Nanobody substitutions against a Burkholderia DUF1508 protein

The target is a DUF1508 domain-containing protein from Burkholderia, or possibly one domain of it: MDTPRYEIFEEENGRWYWELQAAEGATDGPRGTRATYSPVGFPTREEAELNLHLFDTSPSDRHGRKVLPKATLDDLIRLAADGCPDCVGVEIAPARPQAPDHDGCNWTWVAASDAAAGCVDCVREAVEALRAICNLPDPA

The starting nanobody, numbered sequentially along the chain, is: DVQLQESGGGLVQAGGSLRLSCAASGSTSRILEMGWWRQAPGKEREFVARITKSGRARLADSVKGRFTISIDSAENTLALQMNRLKPEDTAVYYCFAYTGYEYWGQGTQVTVSS

Predicted complex (target, then binder):
Amino acid sequence: MDTPRYEIFEEENGRWYWELQAAEGATDGPRGTRATYSPVGFPTREEAELNLHLFDTSPSDRHGRKVLPKATLDDLIRLAADGCPDCVGVEIAPARPQAPDHDGCNWTWVAASDAAAGCVDCVREAVEALRAICNLPDPA
Amino acid sequence: DVQLQESGGGLVQAGGSLRLSCAASGSTSRILEMGWWRQAPGKEREFVARITKSGRARLADSVKGRFTISIDSAENTLALQMNRLKPEDTAVYYCFAYTGYEYWGQGTQVTVSS
């Protein structure tokens, strides 16, 4: 009962997702352990599993977000776009650092000005999920 | 924080229908998705359905074709339409909301009689 439980599953879009139960069973919910879900879908089960391990072992900041290297976060945004049909051939902007906003998120995403609206909308859904659980390292 | 209030549970005959509702309050602007889990006596908690703010739904294989999940973003109200209910659907149904963390309701009992 003291090891985090996880599950890796494929959704109808052919992409793989993970679900991770927090090892430190948070009491914010009436059921104890809170679950976190992968914010993006992965092309293979193995890639989802690698990301799960990376996420699970990453440090948390004072807002409860996992702290990821910028290159990792940028790769996750590009991976989200790979799952968006309207993004074929579109260059995907990286995460943009910012001072922590009202919710404590220290990065944002601004789509390239020439990106198709369908691509932007699709990627932004994943970006908002990423912003809910991930932050960049603080400047030293 | 998010608070969740379920309603709509009860006793129904096999083959019947039931509609569960879950009202969210508090920091609802942070909600990315909502969904349902269930737990039958003596069994582990089982995923039922979830839906994102944009309307993308996922249902467990055991309920596909029988259950429909929907969300009213203006009311922050989640619904689960359960059709062609079977005795094995008997469980306590828990609403959840996800903001990066799951928040859970108190649960509502659904009992399907044969």
């Amino acid at each position: 009962m003291d090891t985090p439980r996880y599950e890796i599953f494929e959704e109808e879009n052919g992409r793989w997702y993970w679900e991770l139960q927090a090892a430190e069973g948070a009491t914010d919910g009436p059921r104890g352990t809170r679950a976190t879900y992968s914010p993006v879908g992965f092309p293979t089960r193995e890639e989802a599993e690698l990301n799960l391990h990376l996420f699970d072992t990453s440090p948390s900041d004072r807002h409860g977000r996992k702290v990821l290297p910028k290159a990792t976060l940028d790769d996750l945004i590009r991976l989200a776009a790979d799952g968006c049909p309207d993004c074929v051939g579109v260059e995907i902007a990286p995460a943009r650092p910012q001072a922590p906003d009202h919710d404590g998120c220290n990065w944002t995403w601004v789509a390239a000005s020439d990106a198709a609206a369908g691509c932007v909308d699709c990627v932004r859904e994943a970006v908002e999920a990423l912003r809910a659980i991930c932050n960049l390292p603080d400047p030293a | 924080d998010v608070q969740l209030q379920e309603s709509g549970g009860g006793l129904v005959q096999a083959g019947g229908s039931l509609r569960l509702s879950c009202a969210a309050s508090g920091s609802t602007s942070r909600i990315l998705e909502m969904g349902w889990w269930r737990q039958a006596p003596g069994k582990e908690r089982e995923f039922v359905a979830r839906i994102t703010k944009s309307g993308r739904a996922r249902l467990a294989d055991s309920v596909k074709g029988r259950f429909t999940i929907s969300i009213d973003s203006a009311e922050n109200t989640l619904a689960l339409q359960m059709n062609r209910l079977k005795p094995e659907d008997t469980a306590v149904y828990y609403c959840f909301a996800y903001t990066g963390y799951e928040y859970w309701g108190q649960g509502t009992q659904v009992t399907v009689s044969s």

All structures and outcomes here are computed rather than measured, and real binding may differ.

1. Put simply, S54G in CDR2 with E102K in CDR3 leaves the nanobody predicted to stick about as well as before. Neither the parent nor the mutant can be placed reliably on the target, so there are no contacts to compare. The pair is dropped.

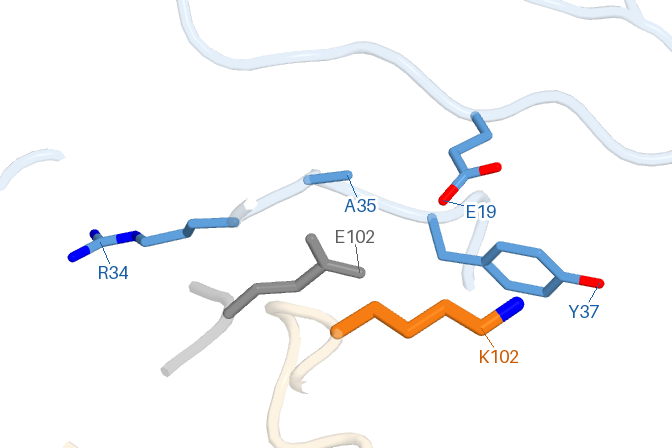
Binder E102K beside target E19, R34, A35 and Y37, with the old side chain gray, the new one orange and the target's residues blue, as in every close-up. Each close-up shows one of several predicted models, with close polar atoms joined by dashes; some don't hold up in repeat predictions, and the text doesn't count them.

2. Taken together, R30W in CDR1 and R56H in CDR2 appear to disfavor binding in the model. The mutant gives up positive charge at both sites, but with its placement still uncertain, we cannot tie the loss to a contact or to either substitution. Both arginines stay.

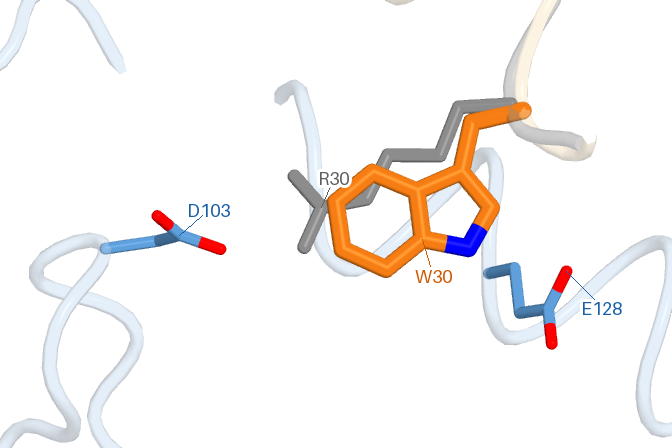
Binder R30W with target D103 and E128, the old binder laid onto the new pose.

3. As far as predicted binding goes, L32K in CDR1 is detrimental. A flexible, charged side chain may be a poor replacement for a hydrophobic one here, though there is no dependable complex to check that against. We keep L32.

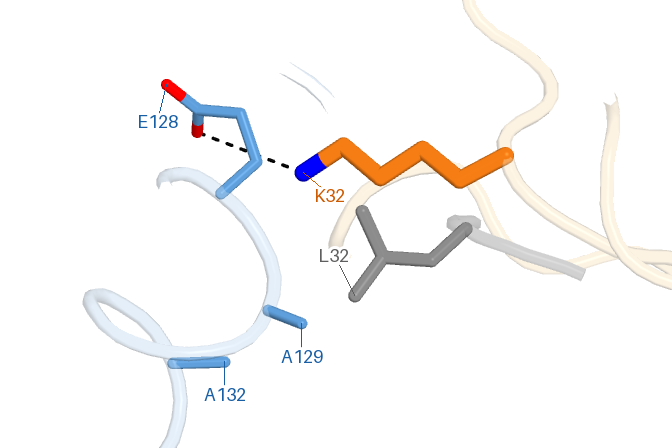
Binder L32K with target E128, A129 and A132.

4. E102W is expected to make the nanobody stick less tightly. A bulky indole replaces the CDR3 carboxylate, and the binding mode stays unresolved, so contacts offer no explanation. The parent is unchanged.

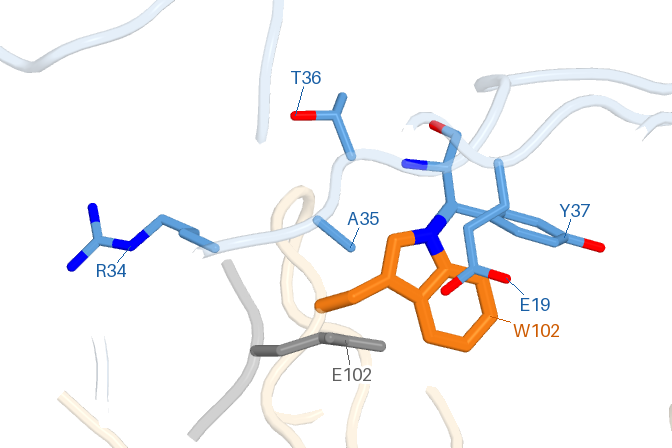
Binder E102W with target E19, R34, A35, T36 and Y37.

5. Taken on its own, R50I in CDR2 appears to weaken modelled binding. Isoleucine has neither the reach nor the charge of arginine, but without a settled orientation we cannot say which matters. R50 stays.

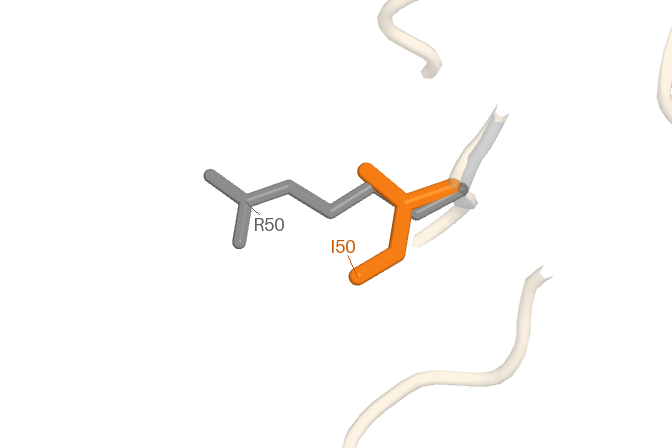
Binder R50I, the old binder laid onto the new pose, with no target residue close enough to draw.

6. For predicted binding, E33F in CDR1 is beneficial. The nanobody now takes up a well-defined position, with F33 lying against Y37, on a strand of the target. A phenyl ring can cover a tyrosine without the cost of stripping water from a carboxylate, which plausibly anchors the complex. This mutant becomes the parent.

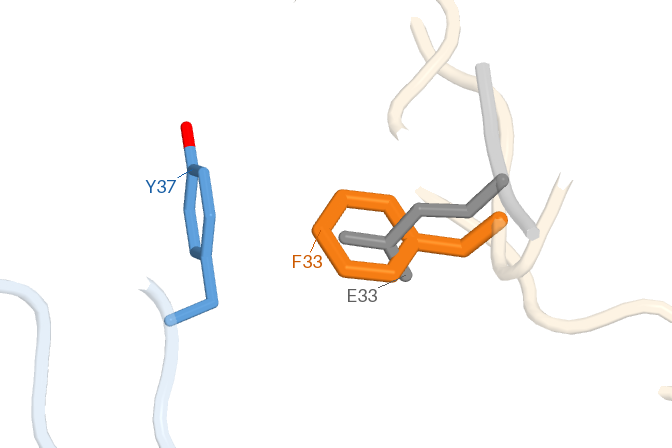
Binder E33F with target Y37.

7. Put simply, R58K in CDR2 loosens the predicted binding. In the parent, R58 forms salt bridges with target E7 and E19 and rests on target F9, whereas the mutant cannot be placed with confidence. Lysine keeps the charge, so the likely difference is arginine's flat guanidinium group, which can stack on a ring while donating hydrogen bonds in several directions. We keep R58.

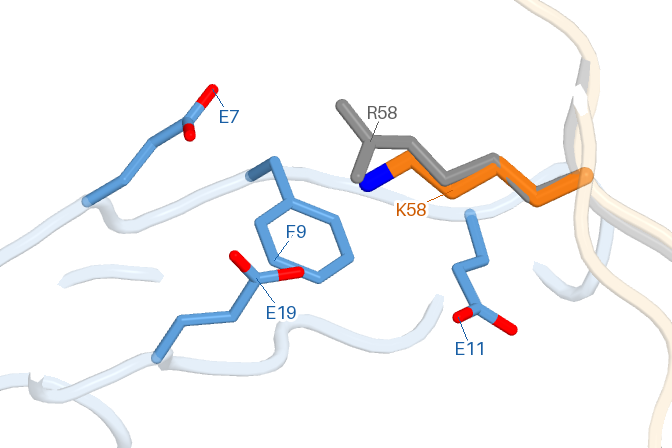
Binder R58K with target E7, F9, E11 and E19, the variant laid onto the earlier design's pose.

8. Together, Y98E and Y103D in CDR3 appear to disfavor binding strongly in the model. The parent's Y98 sits against target Y37 and its Y103 against target R31, and with acids in their place the defined complex is lost. Removing that much aromatic surface probably explains it, although the two effects cannot be separated. The pair is discarded.

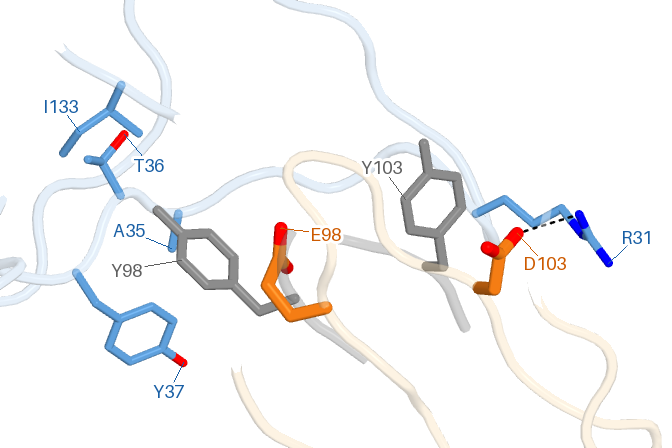
Binder Y98E and Y103D with target R31, A35, T36, Y37 and I133.

9. As far as computed binding goes, Y98H is detrimental. This tests position 98 alone, and the placement again becomes uncertain. Histidine is aromatic but smaller and more polar, which suggests that the contact with target Y37 needs more than just any ring. Y98 stays.

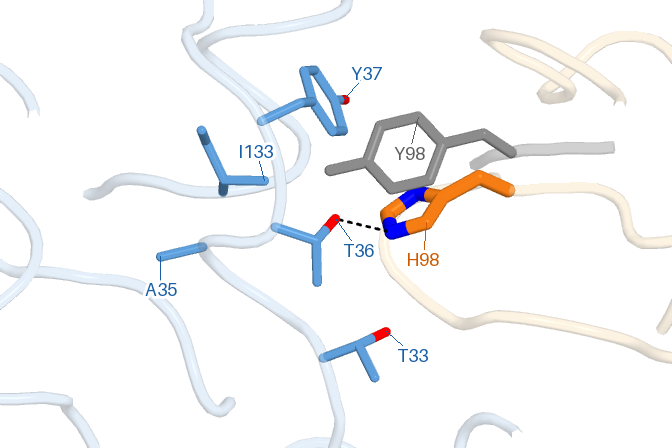
Binder Y98H with target T33, A35, T36, Y37 and I133.

10. Y98S with Y103P is predicted to make the nanobody stick far less tightly. The rings that met target Y37 and R31 are gone, and no reliable complex remains. Neither new residue is charged, so lost packing is the simplest reading of both double mutants at these sites, though proline may also distort CDR3. Both tyrosines are retained.

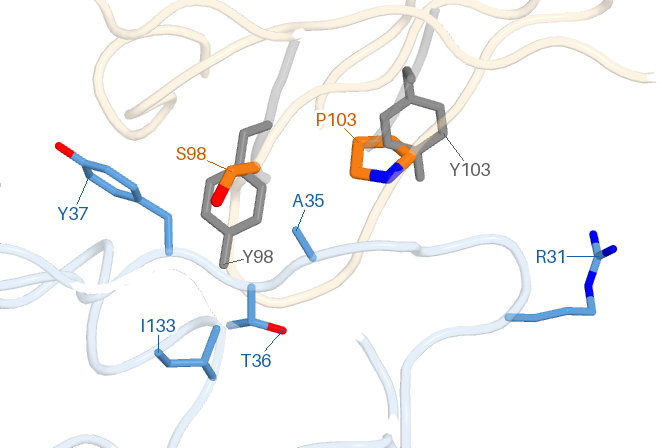
Binder Y98S and Y103P with target R31, A35, T36, Y37 and I133.

11. Taken as a pair, T52R and A57K in CDR2 appear to favor binding in the model. T52 only grazed target E125, while R52 lies along target E11 and Y17 and forms a salt bridge with E11. A57 had no consistent partner, and K57 just brushes target E12. The neighbors adjust too: binder R50 meets target Y37, and binder R56 trades its packing against target Y17 for contact with N13 and a salt bridge to E125. Binder S54 loses its hydrogen bond to target E125, and binder R58 its salt bridge to target E19. Added positive charge should suit this acidic patch, but neither substitution is tested alone. Both are carried forward.

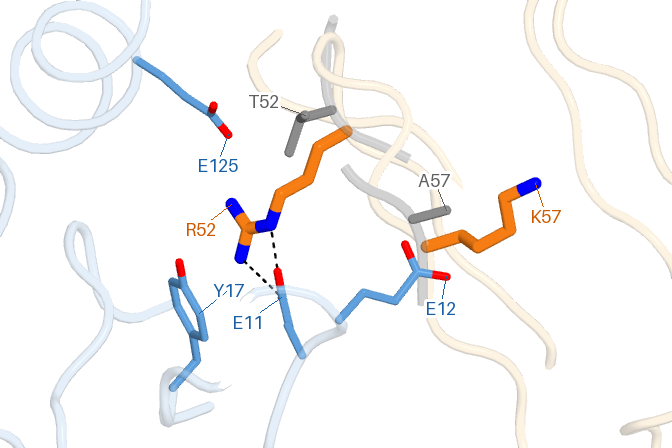
Binder T52R and A57K with target E11, E12, Y17 and E125.

12. For predicted binding, Y101S in CDR3 is beneficial. Neither side chain touches the target consistently, so direct contacts do not explain the gain. Elsewhere, binder Y94 and W104 come against target P30, and binder R30 loses a hydrogen bond to target H102. Perhaps the smaller residue lets the nanobody settle a little differently. S101 joins the parent.

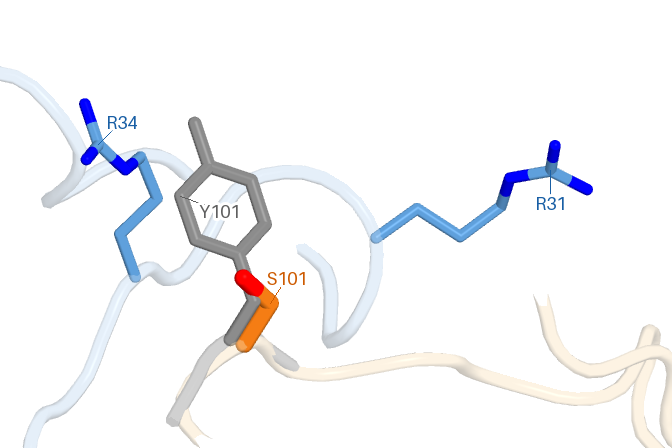
Binder Y101S with target R31 and R34.

13. Put simply, S54V in CDR2 with F96I in CDR3 is expected to make the nanobody stick more tightly. S54 had only a glancing contact with E125, on a target helix, and V54 now sits against it, presumably along the glutamate's aliphatic stem. F96 was at the very edge of target Y37, and I96 has no regular partner. Binder E102 gains a backbone hydrogen bond to target R34, while binder K57 loses one to target E12. The gain cannot be assigned to either substitution, and we carry both forward.

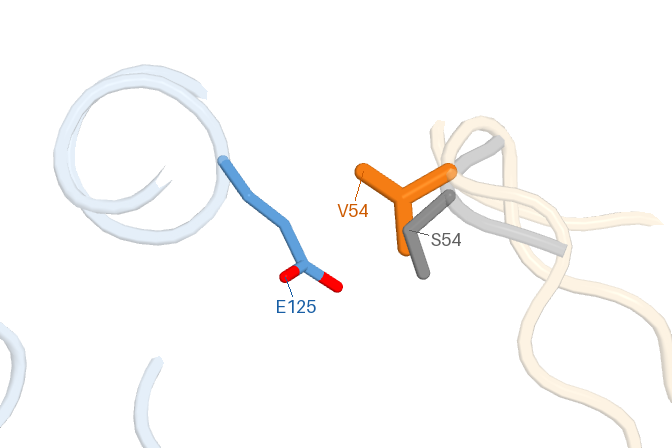
Binder S54V with target E125.

14. Together, V54E and R56A in CDR2 appear to disfavor binding heavily in the model. The parent's R56 forms salt bridges with target E11 and E125, lies against E12 and N13, and hydrogen bonds to Y17. A56 merely rests on E11. At position 54, valine's packing against target E125 gives way to a glutamate hydrogen bond with target Y17. The nanobody shifts, gaining a salt bridge from its R30 to target E128 but losing the packing of its L32, R50 and R52 against target E128, F9 and E11, respectively. Removing a well-connected cation and adding an acid among glutamates could each be costly. Neither is kept.

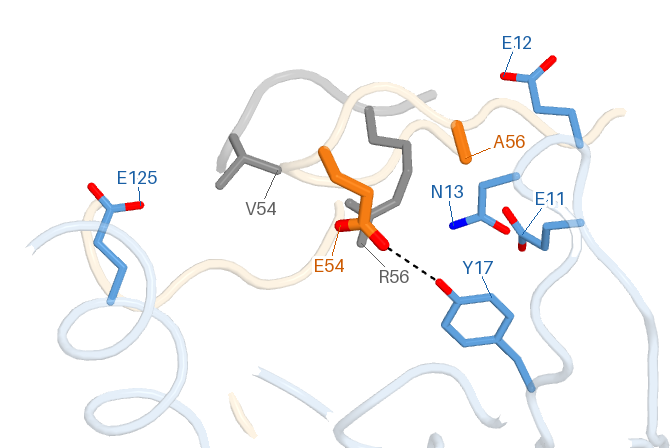
Binder R56A and V54E with target E11, E12, N13, Y17 and E125.

15. As far as predicted binding goes, F33D is severely detrimental. The ring against target Y37 is replaced by a short acid, and the orientation becomes undefined, as it was with the original glutamate. A carboxylate seems ill suited to this aromatic spot. F33 stays.

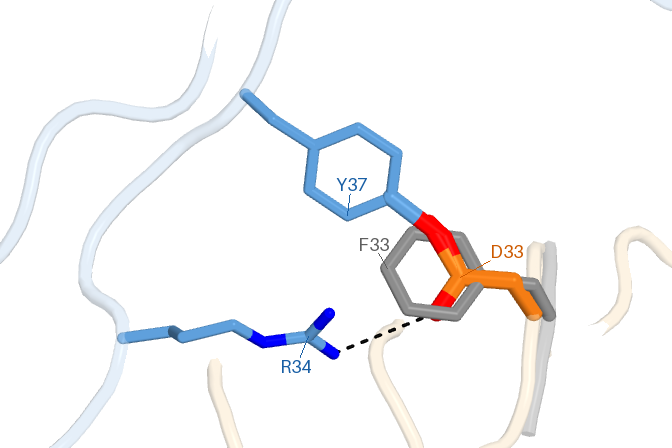
Binder F33D with target R34 and Y37.

16. F33I is modelled to make the nanobody stick much less tightly. Isoleucine is hydrophobic, yet it too leaves no trustworthy complex. Since glutamate, aspartate and isoleucine all fall short of phenylalanine, the likely requirement opposite target Y37 is a broad, flat ring. The parent stands.

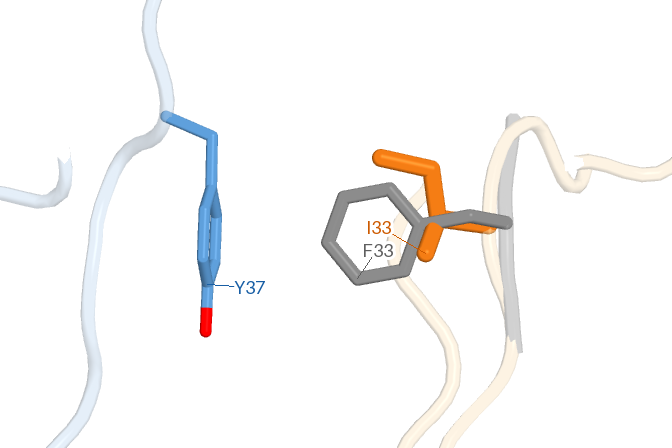
Binder F33I with target Y37, the variant laid onto the earlier design's pose.

17. Taken on its own, R58Y appears to disfavor binding sharply in the model. In this parent, R58 rests on target F9 without its earlier salt bridges, yet tyrosine cannot stand in for it, and the placement becomes unreliable. Lysine offered charge and tyrosine offers a flat face, so the site may want arginine's combination of the two. We keep R58.

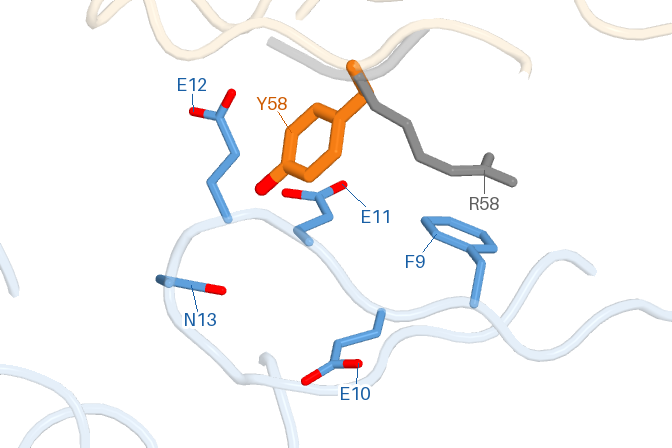
Binder R58Y with target F9, E10, E11, E12 and N13, the variant laid onto the earlier design's pose.

The best design is mutant 13, which carries E33F, T52R, S54V, A57K, F96I and Y101S. It is predicted to bind far better than the starting nanobody, with a confidently modelled interface: DVQLQESGGGLVQAGGSLRLSCAASGSTSRILFMGWWRQAPGKEREFVARIRKVGRKRLADSVKGRFTISIDSAENTLALQMNRLKPEDTAVYYCIAYTGSEYWGQGTQVTVSS

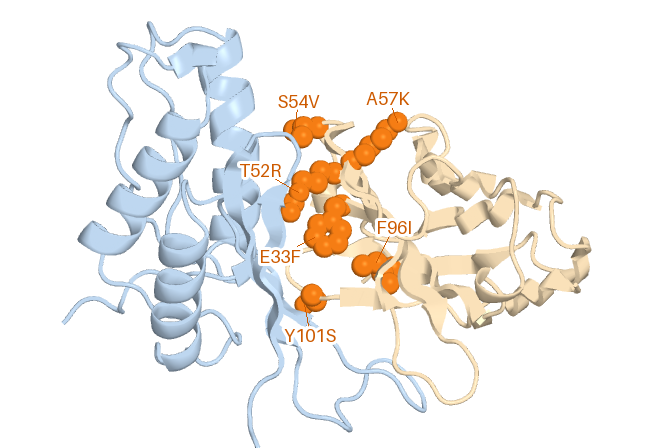
The whole final complex, with the target pale blue, the binder pale orange and the side chains that differ from the start as orange spheres.

The predictions favor a binder that covers target Y37 with large aromatic side chains. Phenylalanine at binder position 33 and tyrosine at 98 do this, with Y98 also lying against target T36 and hydrogen bonding to the backbone of Y37. Binder E102 adds hydrogen bonds to target R34, A35 and Y37.

They also favor a basic CDR2 facing the target's acidic strand and helix. Binder R50, R52 and R56 converge on target E11, R56 also reaches E125, and K53 pairs with E128. The arginines supply packing as well as charge, R50 and R58 against target F9 and R52 against Y17. Modest hydrophobic side chains fit along the helix, binder V54 at target E125 and L32 at E128 and A129. Around the edge, binder R30 pairs with target D103, while the framework's E44, R45 and W104 meet target R5, R31 and D28, respectively.

The predictions argue against an acid or isoleucine at binder position 33, histidine at 98, lysine or tyrosine at 58, and the joint loss of Y98 and Y103. They also discourage making CDR2 less basic, as R50I does and as V54E with R56A does. What they favor most clearly is shape as well as chemical class: full-sized rings at target Y37, and arginine where the target's glutamates lie beside its aromatic residues.